# Designing a minibinder against a DUF2513 protein

The target was a DUF2513 domain-containing protein from Enterobacterales.

Target sequence: MRIDFEELKRILTIFLDSKDSFITLGDLGFATATGEDEQRLIFHTLLLVENGLISNWRLLTRDPCSIGFVYRGMNIEWRKVPIRLTQDGHDFAMALNRNAVMERIKRELADAPFDLVKDVSKQWLTKLIRDKIGIQ

Its binding site was largely helical, with hydrophobic side chains alongside polar and charged ones. The starting design was an 85-residue minibinder.

Starting sequence: EEYVEIELSILKEDYENGNPSALFVFIVNLLAKFLEKLEEAGLIEEDIEEFDEEKGEEIAENHEIEEEIEVDDDEVTFIIRFYPQ

This is the structural model for those sequences.
């Protein structure tokens, strides 16, 4: 599944707009999501978790179980665990909400950093990022 | 002497393994930090809708650019400095 930028923005906005200090996976859409919508939600929520952008009430992160995911055979379920954005999560949400950032990412993701740092840095950053992305 | 500095870190494990989601998050944060620092330095307008290649070329031509990578036990930190000419 490819990264859906609008899905990430939607999930992050739910955290940002909440009047509560903590929410649950249910508030992100897990209470009602089925089929393809559920798979999209799982993928993008796990992306945020694996990057340390979401934590539970004990400030544990990078662990799906600690934020409420429960794997039962071929099914993924969820529990009501209080979760929040970490500081890194807030920073990422603010970054992704910038129009110039979002528009550049949508247009030319692979080349985005290189267009910002032209000519002298471009060769170094291009090599560094290309070598790492290429390994994937 | 005054310079513009961009500093951003990524987990050492994610950098060395080339984790796609971690690299994506890093690129988004780098782009946002880059725009933020340029705005603070007055090199671009605040809250611009789009940062074009022509503006990037102008900045690169008018600055000396220094890059540094710092590695500790847990993180790789990228540091980019722009010195006015």
């Amino acid at each position: 599944m490819r990264i859906d930028f609008e899905e990430l923005k939607r999930i992050l906005t739910i955290f940002l707009d909440s009047k509560d200090s903590f929410i649950t996976l249910g508030d992100l859409g897990f209470a009602t999501a089925t089929g393809e919508d559920e798979q999209r939600l799982i993928f993008h929520t796990l992306l945020l978790v694996e990057n340390g952008l979401i934590s539970n009430w004990r400030l544990l992160t990078r662990d799906p179980c600690s934020i409420g995911f429960v794997y039962r055979g071929m099914n993924i379920e969820w529990r009501k665990v209080p979760i929040r954005l970490t500081q890194d999560g807030h920073d990422f949400a603010m970054a992704l909400n910038r129009n110039a950032v979002m528009e550049r990412i949508k247009r030319e993701l692979a080349d985005a950093p290189f267009d910002l740092v032209k000519d002298v840095s471009k060769q170094w950053l291009t090599k560094l990022i290309r070598d790492k992305i290429g390994i994937q | 002497e005054e310079y513009v500095e961009i500093e951003l870190s990524i987990l050492k494990e994610d950098y060395e393994n080339g984790n796609p989601s971690a690299l994506f998050v890093f690129i988004v944060n780098l782009l946002a930090k880059f725009l933020e620092k340029l705005e603070e330095a007055g090199l671009i307008e605040e809250d611009i809708e789009e940062f074009d290649e022509e503006k990037g070329e102008e900045i690169a031509e008018n600055h000396e650019i220094e890059e540094e990578i710092e590695v500790d036990d847990d993180e790789v930190t990228f540091i980019i400095r722009f010195y006015p000419q």

The binder's second helix made most of the initial interface. Its Phe24, Val25, Val28 and Leu31 met hydrophobic target residues, including Phe5, Phe92 and Ile105. Binder Ser21 hydrogen-bonded to target Glu50 and Asn51, and binder Glu39 formed a salt bridge with target Arg98.

All structures and rankings came from a model's prediction of each interface, and none was measured. Each round was compared with the baseline, the best design up to that point.

## Round 1: Glu50Phe + Glu53His

With Glu50Phe + Glu53His, the binder ranked about level with the starting design. Loop position 50 traded a salt bridge with target Arg107 for packing against target Glu103. In helix 3, position 53 shed a like-charge approach to target Glu108. Losing an attraction may have offset relieving a repulsion. Neither substitution was kept.

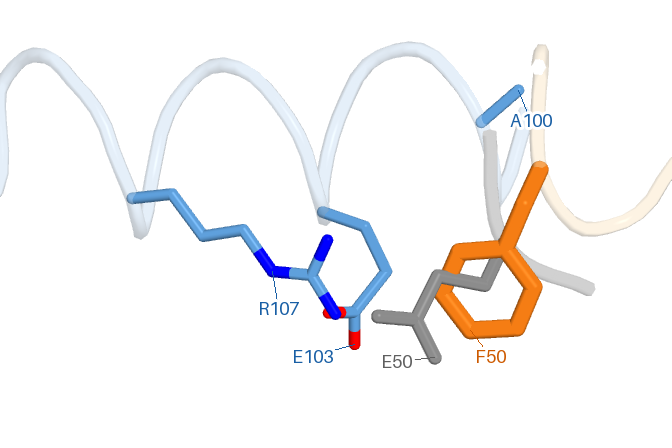
Glu50Phe near target Ala100, Glu103 and Arg107, with the old side chain gray, the new one orange and target residues blue. Each close-up shows one of several predicted models, with close polar atoms joined by dashes; some don't hold up in repeat predictions, and the text doesn't count them.

## Round 2: Gly56Leu

Gly56Leu ranked higher and became the baseline. The glycine, in helix 3, had no stable target contact, whereas leucine reached target Lys132. Binder Leu23, Leu31 and Phe51 also gained contacts with target Lys118, Trp124 and Ala100, respectively. Leucine favors helices much more than glycine does, so it may have steadied the binder as well as adding surface.

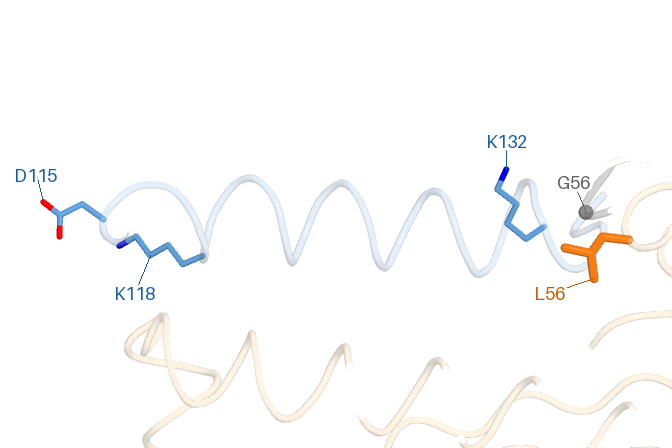
Gly56Leu with target Asp115, Lys118 and Lys132.

## Round 3: Glu67Leu

Glu67Leu left the ranking essentially unchanged and was not retained. On strand 2, glutamate had grazed target Ile129 and Ile135, and leucine merely brushed target Arg130. Contacts elsewhere were both gained and lost. The position was probably too peripheral for a hydrophobic side chain to bury much surface.

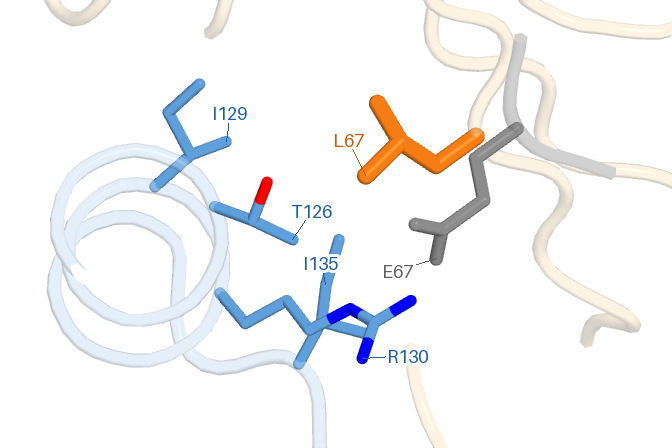
Glu67Leu with target Thr126, Ile129, Arg130 and Ile135.

## Round 4: Leu23Phe + Phe78Tyr

The pair Leu23Phe + Phe78Tyr ranked higher and joined Leu56 in the baseline. Both positions kept their partners: residue 23, in helix 2, lay against target Lys118, and residue 78, on strand 3, against target Leu125. Binder Pro20 exchanged target Val117 for Asp115, while binder Glu53 lost a salt bridge to target Lys132.

A phenyl ring may cover lysine's hydrocarbon stem better than leucine does, and tyrosine adds a hydroxyl that could suit a partly exposed site. Neither was tested alone, so the gain belonged to the pair.

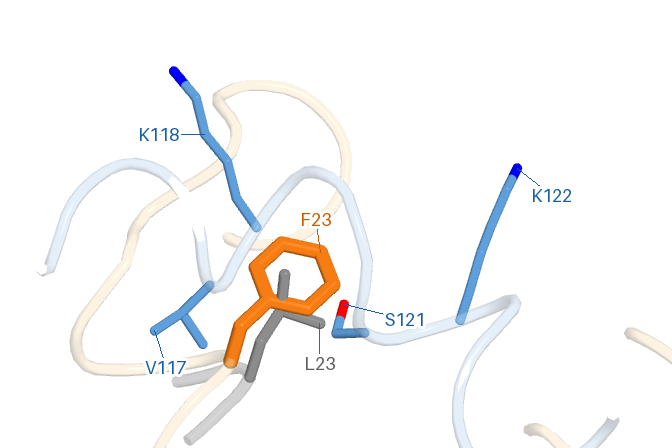
Leu23Phe with target Val117, Lys118, Ser121 and Lys122.

## Round 5: Glu50Met

Glu50Met ranked about the same, so the baseline stood. The binder's glutamate had only skimmed target Ala100, while methionine rested against target Glu103. As in round 1, a hydrophobic contact here brought no evident benefit, suggesting a tolerant loop position.

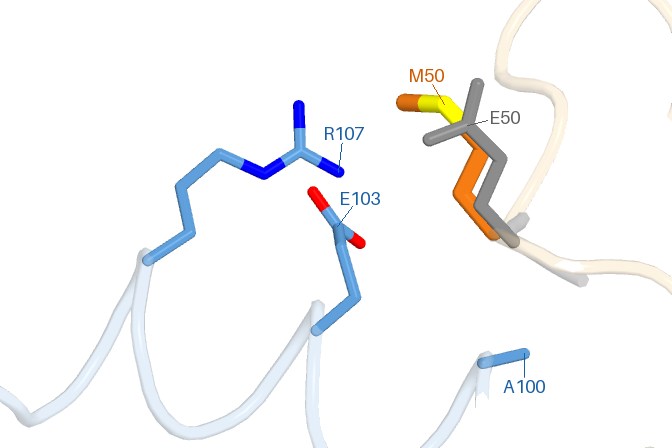
Glu50Met with target Ala100, Glu103 and Arg107.

## Round 6: Asp14Ser + Phe24Tyr

Asp14Ser + Phe24Tyr ranked lower and was dropped. In helix 1, position 14 lost a marginal contact with target Arg62. At position 24, tyrosine kept target Ile3, Phe5 and Leu109 but exchanged Leu8 and Phe92 for Phe114 and Val117. A hydroxyl may be costly in this hydrophobic pocket, although the serine could also have contributed.

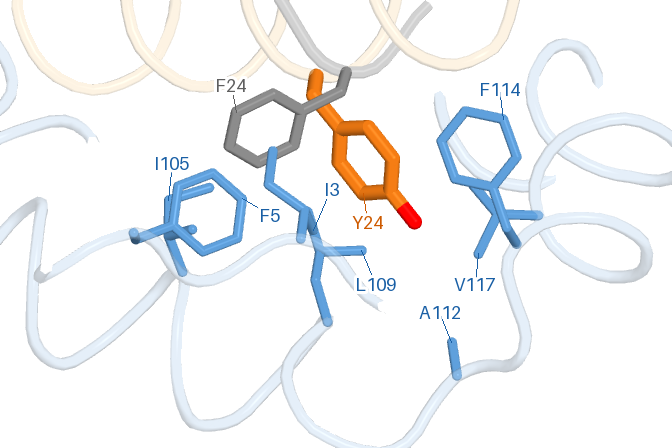
Phe24Tyr among target residues including Ile3, Phe5, Leu109, Phe114 and Val117.

## Round 7: Val25Thr

On its own, Val25Thr ranked far lower. Valine had touched target Asn51 and Phe92, and threonine kept only Phe92. The binder moved on the target, and its Pro20 and Ser21 lost target Asp115 and Leu47, respectively. Because threonine is close to valine in shape, the likely cause was a hydroxyl replacing a methyl group beside the target's aromatic ring.

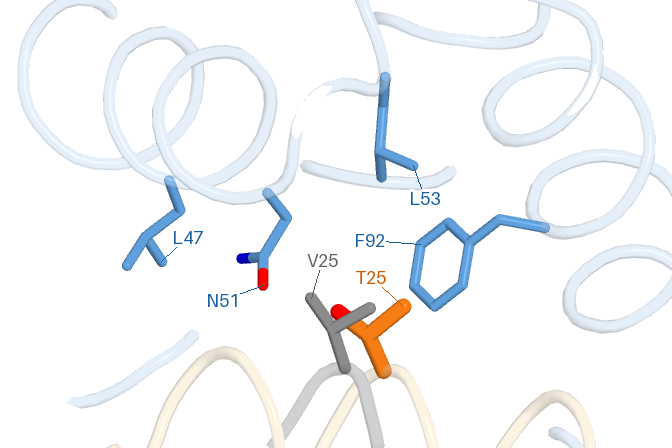
Val25Thr with target Leu47, Asn51, Leu53 and Phe92.

## Round 8: Glu53Asp

Glu53Asp roughly tied with the baseline and was not adopted. The shorter acid preserved glutamate's salt bridge to target Arg104 and added one to target Lys132. Surface salt bridges compete with water, which may explain why the extra pairing made little difference.

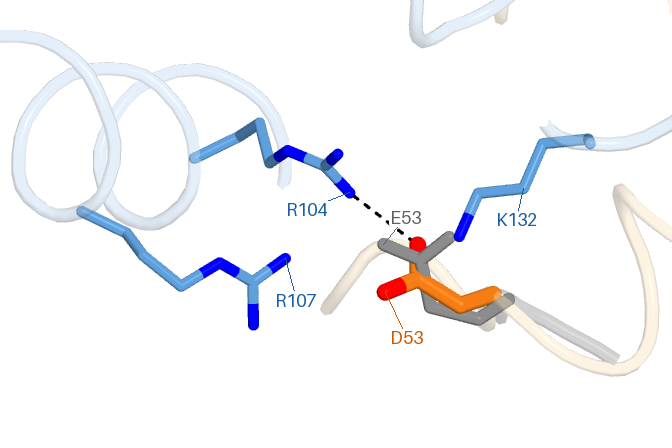
Glu53Asp with target Arg104, Arg107 and Lys132.

## Round 9: Ser21Met

The Ser21Met variant ranked lower. Serine, early in helix 2, had hydrogen-bonded to target Glu50 and Asn51 and touched Leu47. Methionine gave up those interactions while reaching target Leu8 and Phe92. The new hydrophobic contacts apparently could not replace a small, well-placed hydroxyl.

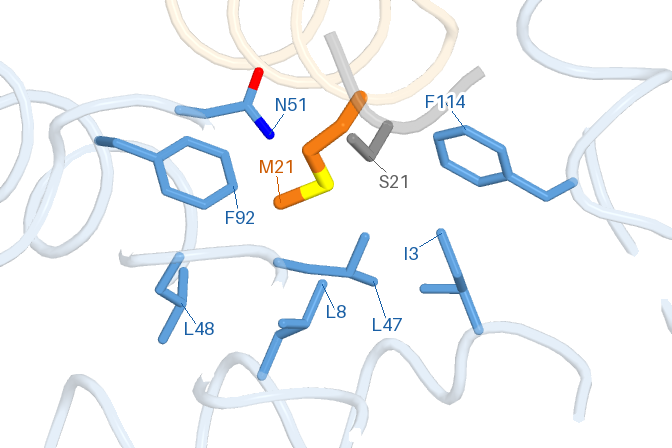
Ser21Met among target residues including Leu8, Leu47, Asn51, Phe92 and Phe114.

## Round 10: Ala22His

Ala22His ranked below the baseline. This helix 2 alanine had scarcely reached target Asn51, whereas histidine hydrogen-bonded to it and pressed against target Glu50. Farther along the helix, binder Leu31 lost target Arg104. The larger residue may have disturbed the helix's seating, but the contacts gave no clear explanation.

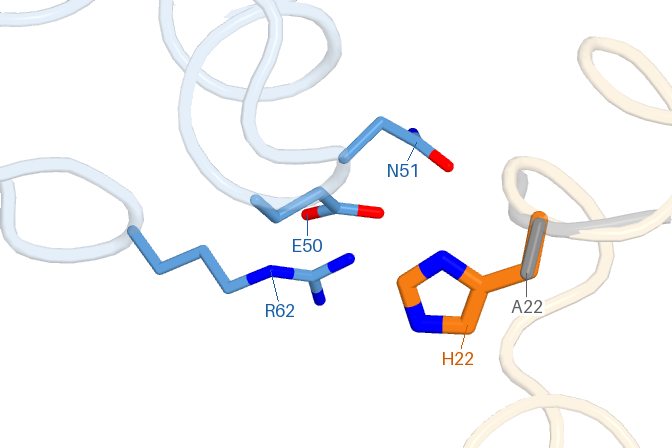
Ala22His with target Glu50, Asn51 and Arg62.

## Round 11: Glu53Phe

With Glu53Phe, the design ranked lower. The ring lay against target Arg104 and Lys132, but the salt bridge to Arg104 disappeared, and binder Phe51 lost target Ala100. Together with the tolerated aspartate, this suggested that an acid suited these basic neighbors. The histidine of round 1 had been tried before that bridge existed.

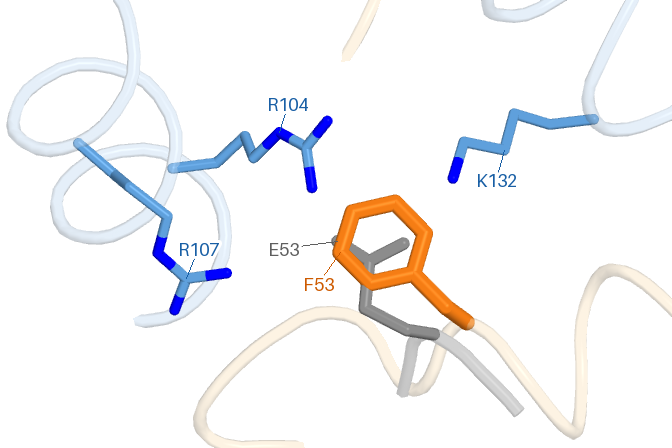
Glu53Phe with target Arg104, Arg107 and Lys132.

## Round 12: Pro20Ala + Val25Ala

Pro20Ala + Val25Ala ranked far lower. In the baseline, proline had contacted target Phe114 and Asp115, and valine target Asn51 and Phe92. The variant could not be placed reliably, so its contacts were unknown. Trimming both side chains plausibly removed important packing, though their separate effects were unresolved.

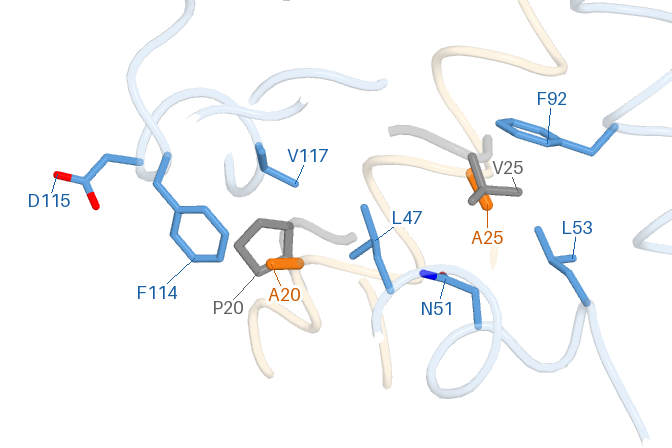
Pro20Ala + Val25Ala with target residues including Asn51, Phe92, Phe114 and Asp115.

## Round 13: Leu56Gly

The reversion Leu56Gly ranked lower, so leucine stayed. By now Leu56 had no persistent target contact, and glycine made none either. Nevertheless, the binder repositioned, and its Phe51 lost target Ala100 and Arg104. This supported an indirect role for leucine, perhaps in stabilizing helix 3 and the preceding loop.

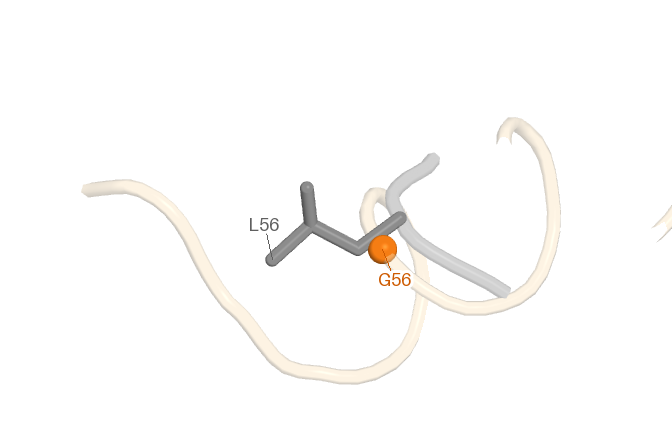
Leu56Gly, with no target residue near enough to be drawn.

## Round 14: Ala60Ile

Ala60Ile ranked lower than the baseline. Alanine, in helix 3, had no steady partner on the target, while isoleucine reached target Leu128, and further contacts appeared elsewhere. Those gains did not explain the decline. One possibility was that a bulky, beta-branched residue fitted this helix poorly.

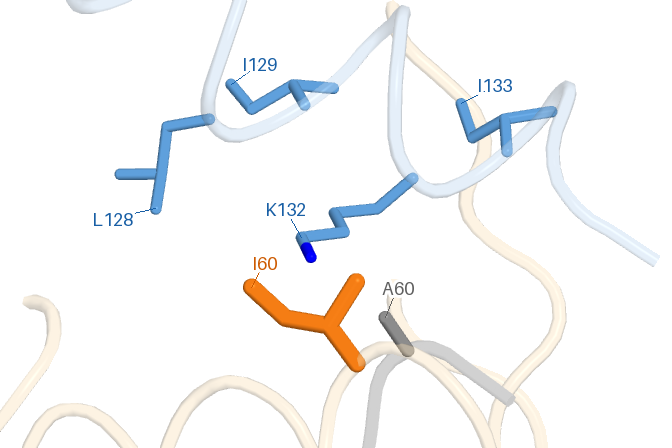
Ala60Ile with target Leu128, Ile129, Lys132 and Ile133.

## Round 15: Phe23His + Val28Leu

Together, Phe23His + Val28Leu ranked far lower. Histidine retained target Lys118 and added Val117. Leucine kept target Phe92, Leu96 and Ile105 but lost Ala95, and binder Leu31 parted from target Arg104. Crowding at position 28, greater polarity at position 23, or both could have been responsible.

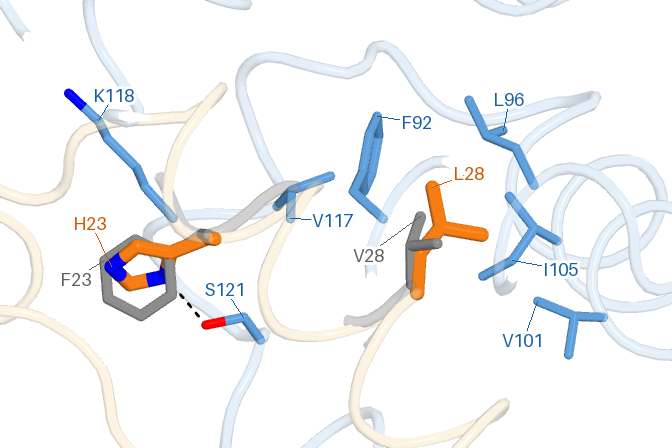
Phe23His + Val28Leu with target residues including Phe92, Leu96, Ile105, Val117 and Lys118.

## Round 16: Val25Lys + Leu35Val

Val25Lys + Leu35Val ranked far below the baseline. Lysine kept valine's partners and formed a salt bridge with target Asp88, but also brought its charge near target Arg62. Later in helix 2, Val35 only grazed target Arg98, against which leucine had rested. A charged residue beside target Phe92 was probably unfavorable, in line with round 7, although the shorter residue 35 may have shared the cost.

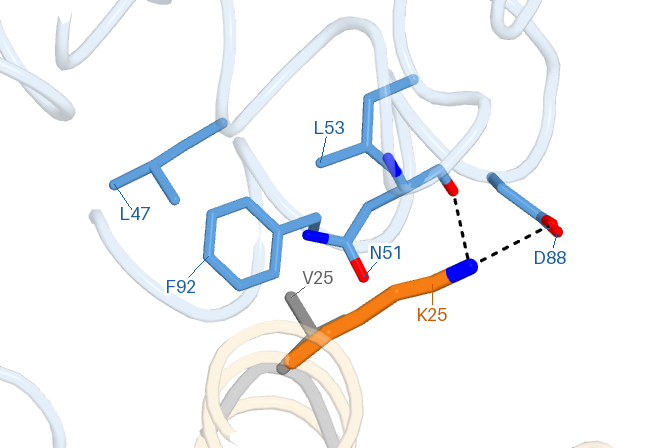
Val25Lys with target Leu47, Asn51, Leu53, Asp88 and Phe92.

## Round 17: Leu11Tyr + Ala22Thr

Leu11Tyr + Ala22Thr ranked lower and was set aside. Position 11, on strand 1, lost its faint contact with target Arg62, while Thr22 gained a hydrogen bond to target Asn51. The parallel with histidine suggested that position 22 preferred a small residue, but the tyrosine's effect was not separated.

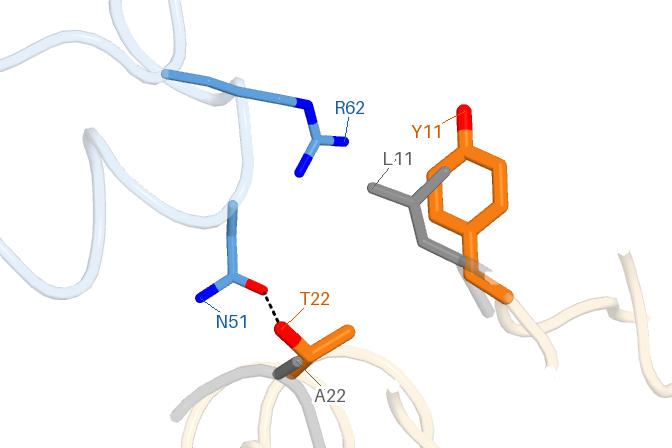
Leu11Tyr + Ala22Thr with target Asn51 and Arg62.

## What the predictions favored

The best design came from round 4 and carried Leu23Phe + Gly56Leu + Phe78Tyr. It ranked far higher than the start, with a confidently predicted interface.

Final sequence: EEYVEIELSILKEDYENGNPSAFFVFIVNLLAKFLEKLEEAGLIEEDIEEFDEEKLEEIAENHEIEEEIEVDDDEVTYIIRFYPQ

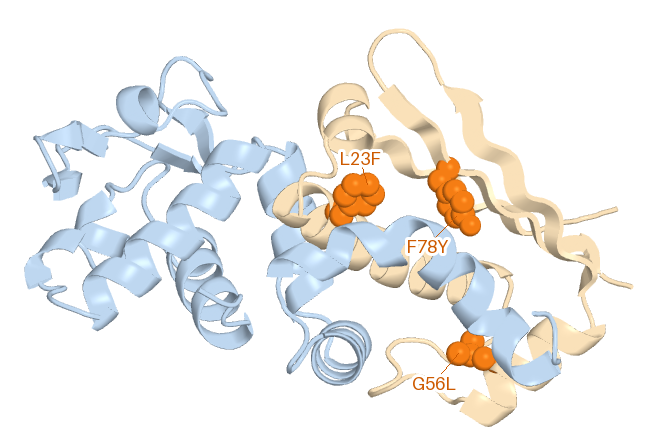
The final complex, with the target pale blue, the binder pale orange and the side chains changed from the start as orange spheres.

The predictions favored an interface carried by the nonpolar face of binder helix 2. Phe24 occupied the pocket around target Ile3, Phe5 and Leu8, the compact Val25 and Val28 met target Phe92, and Leu31 reached target Ile105 and Trp124. Position 25 gave the clearest evidence, since every variant that replaced its valine ranked far lower.

Around that core, they favored a small hydrogen-bonding residue at binder position 21, alanine at 22 and 60, an acid at 53 facing target Arg104, and helix-forming leucine over glycine at 56. Binder Phe23 and Tyr78 were favored as a pair, while positions 50 and 67 tolerated change without benefit.

They disfavored polarity at binder position 25, extra bulk at 21, 22 or 60, and phenylalanine at 53. Less certainly, because the substitutions came in pairs, they also argued against a hydroxyl at 24 or a larger residue at 28.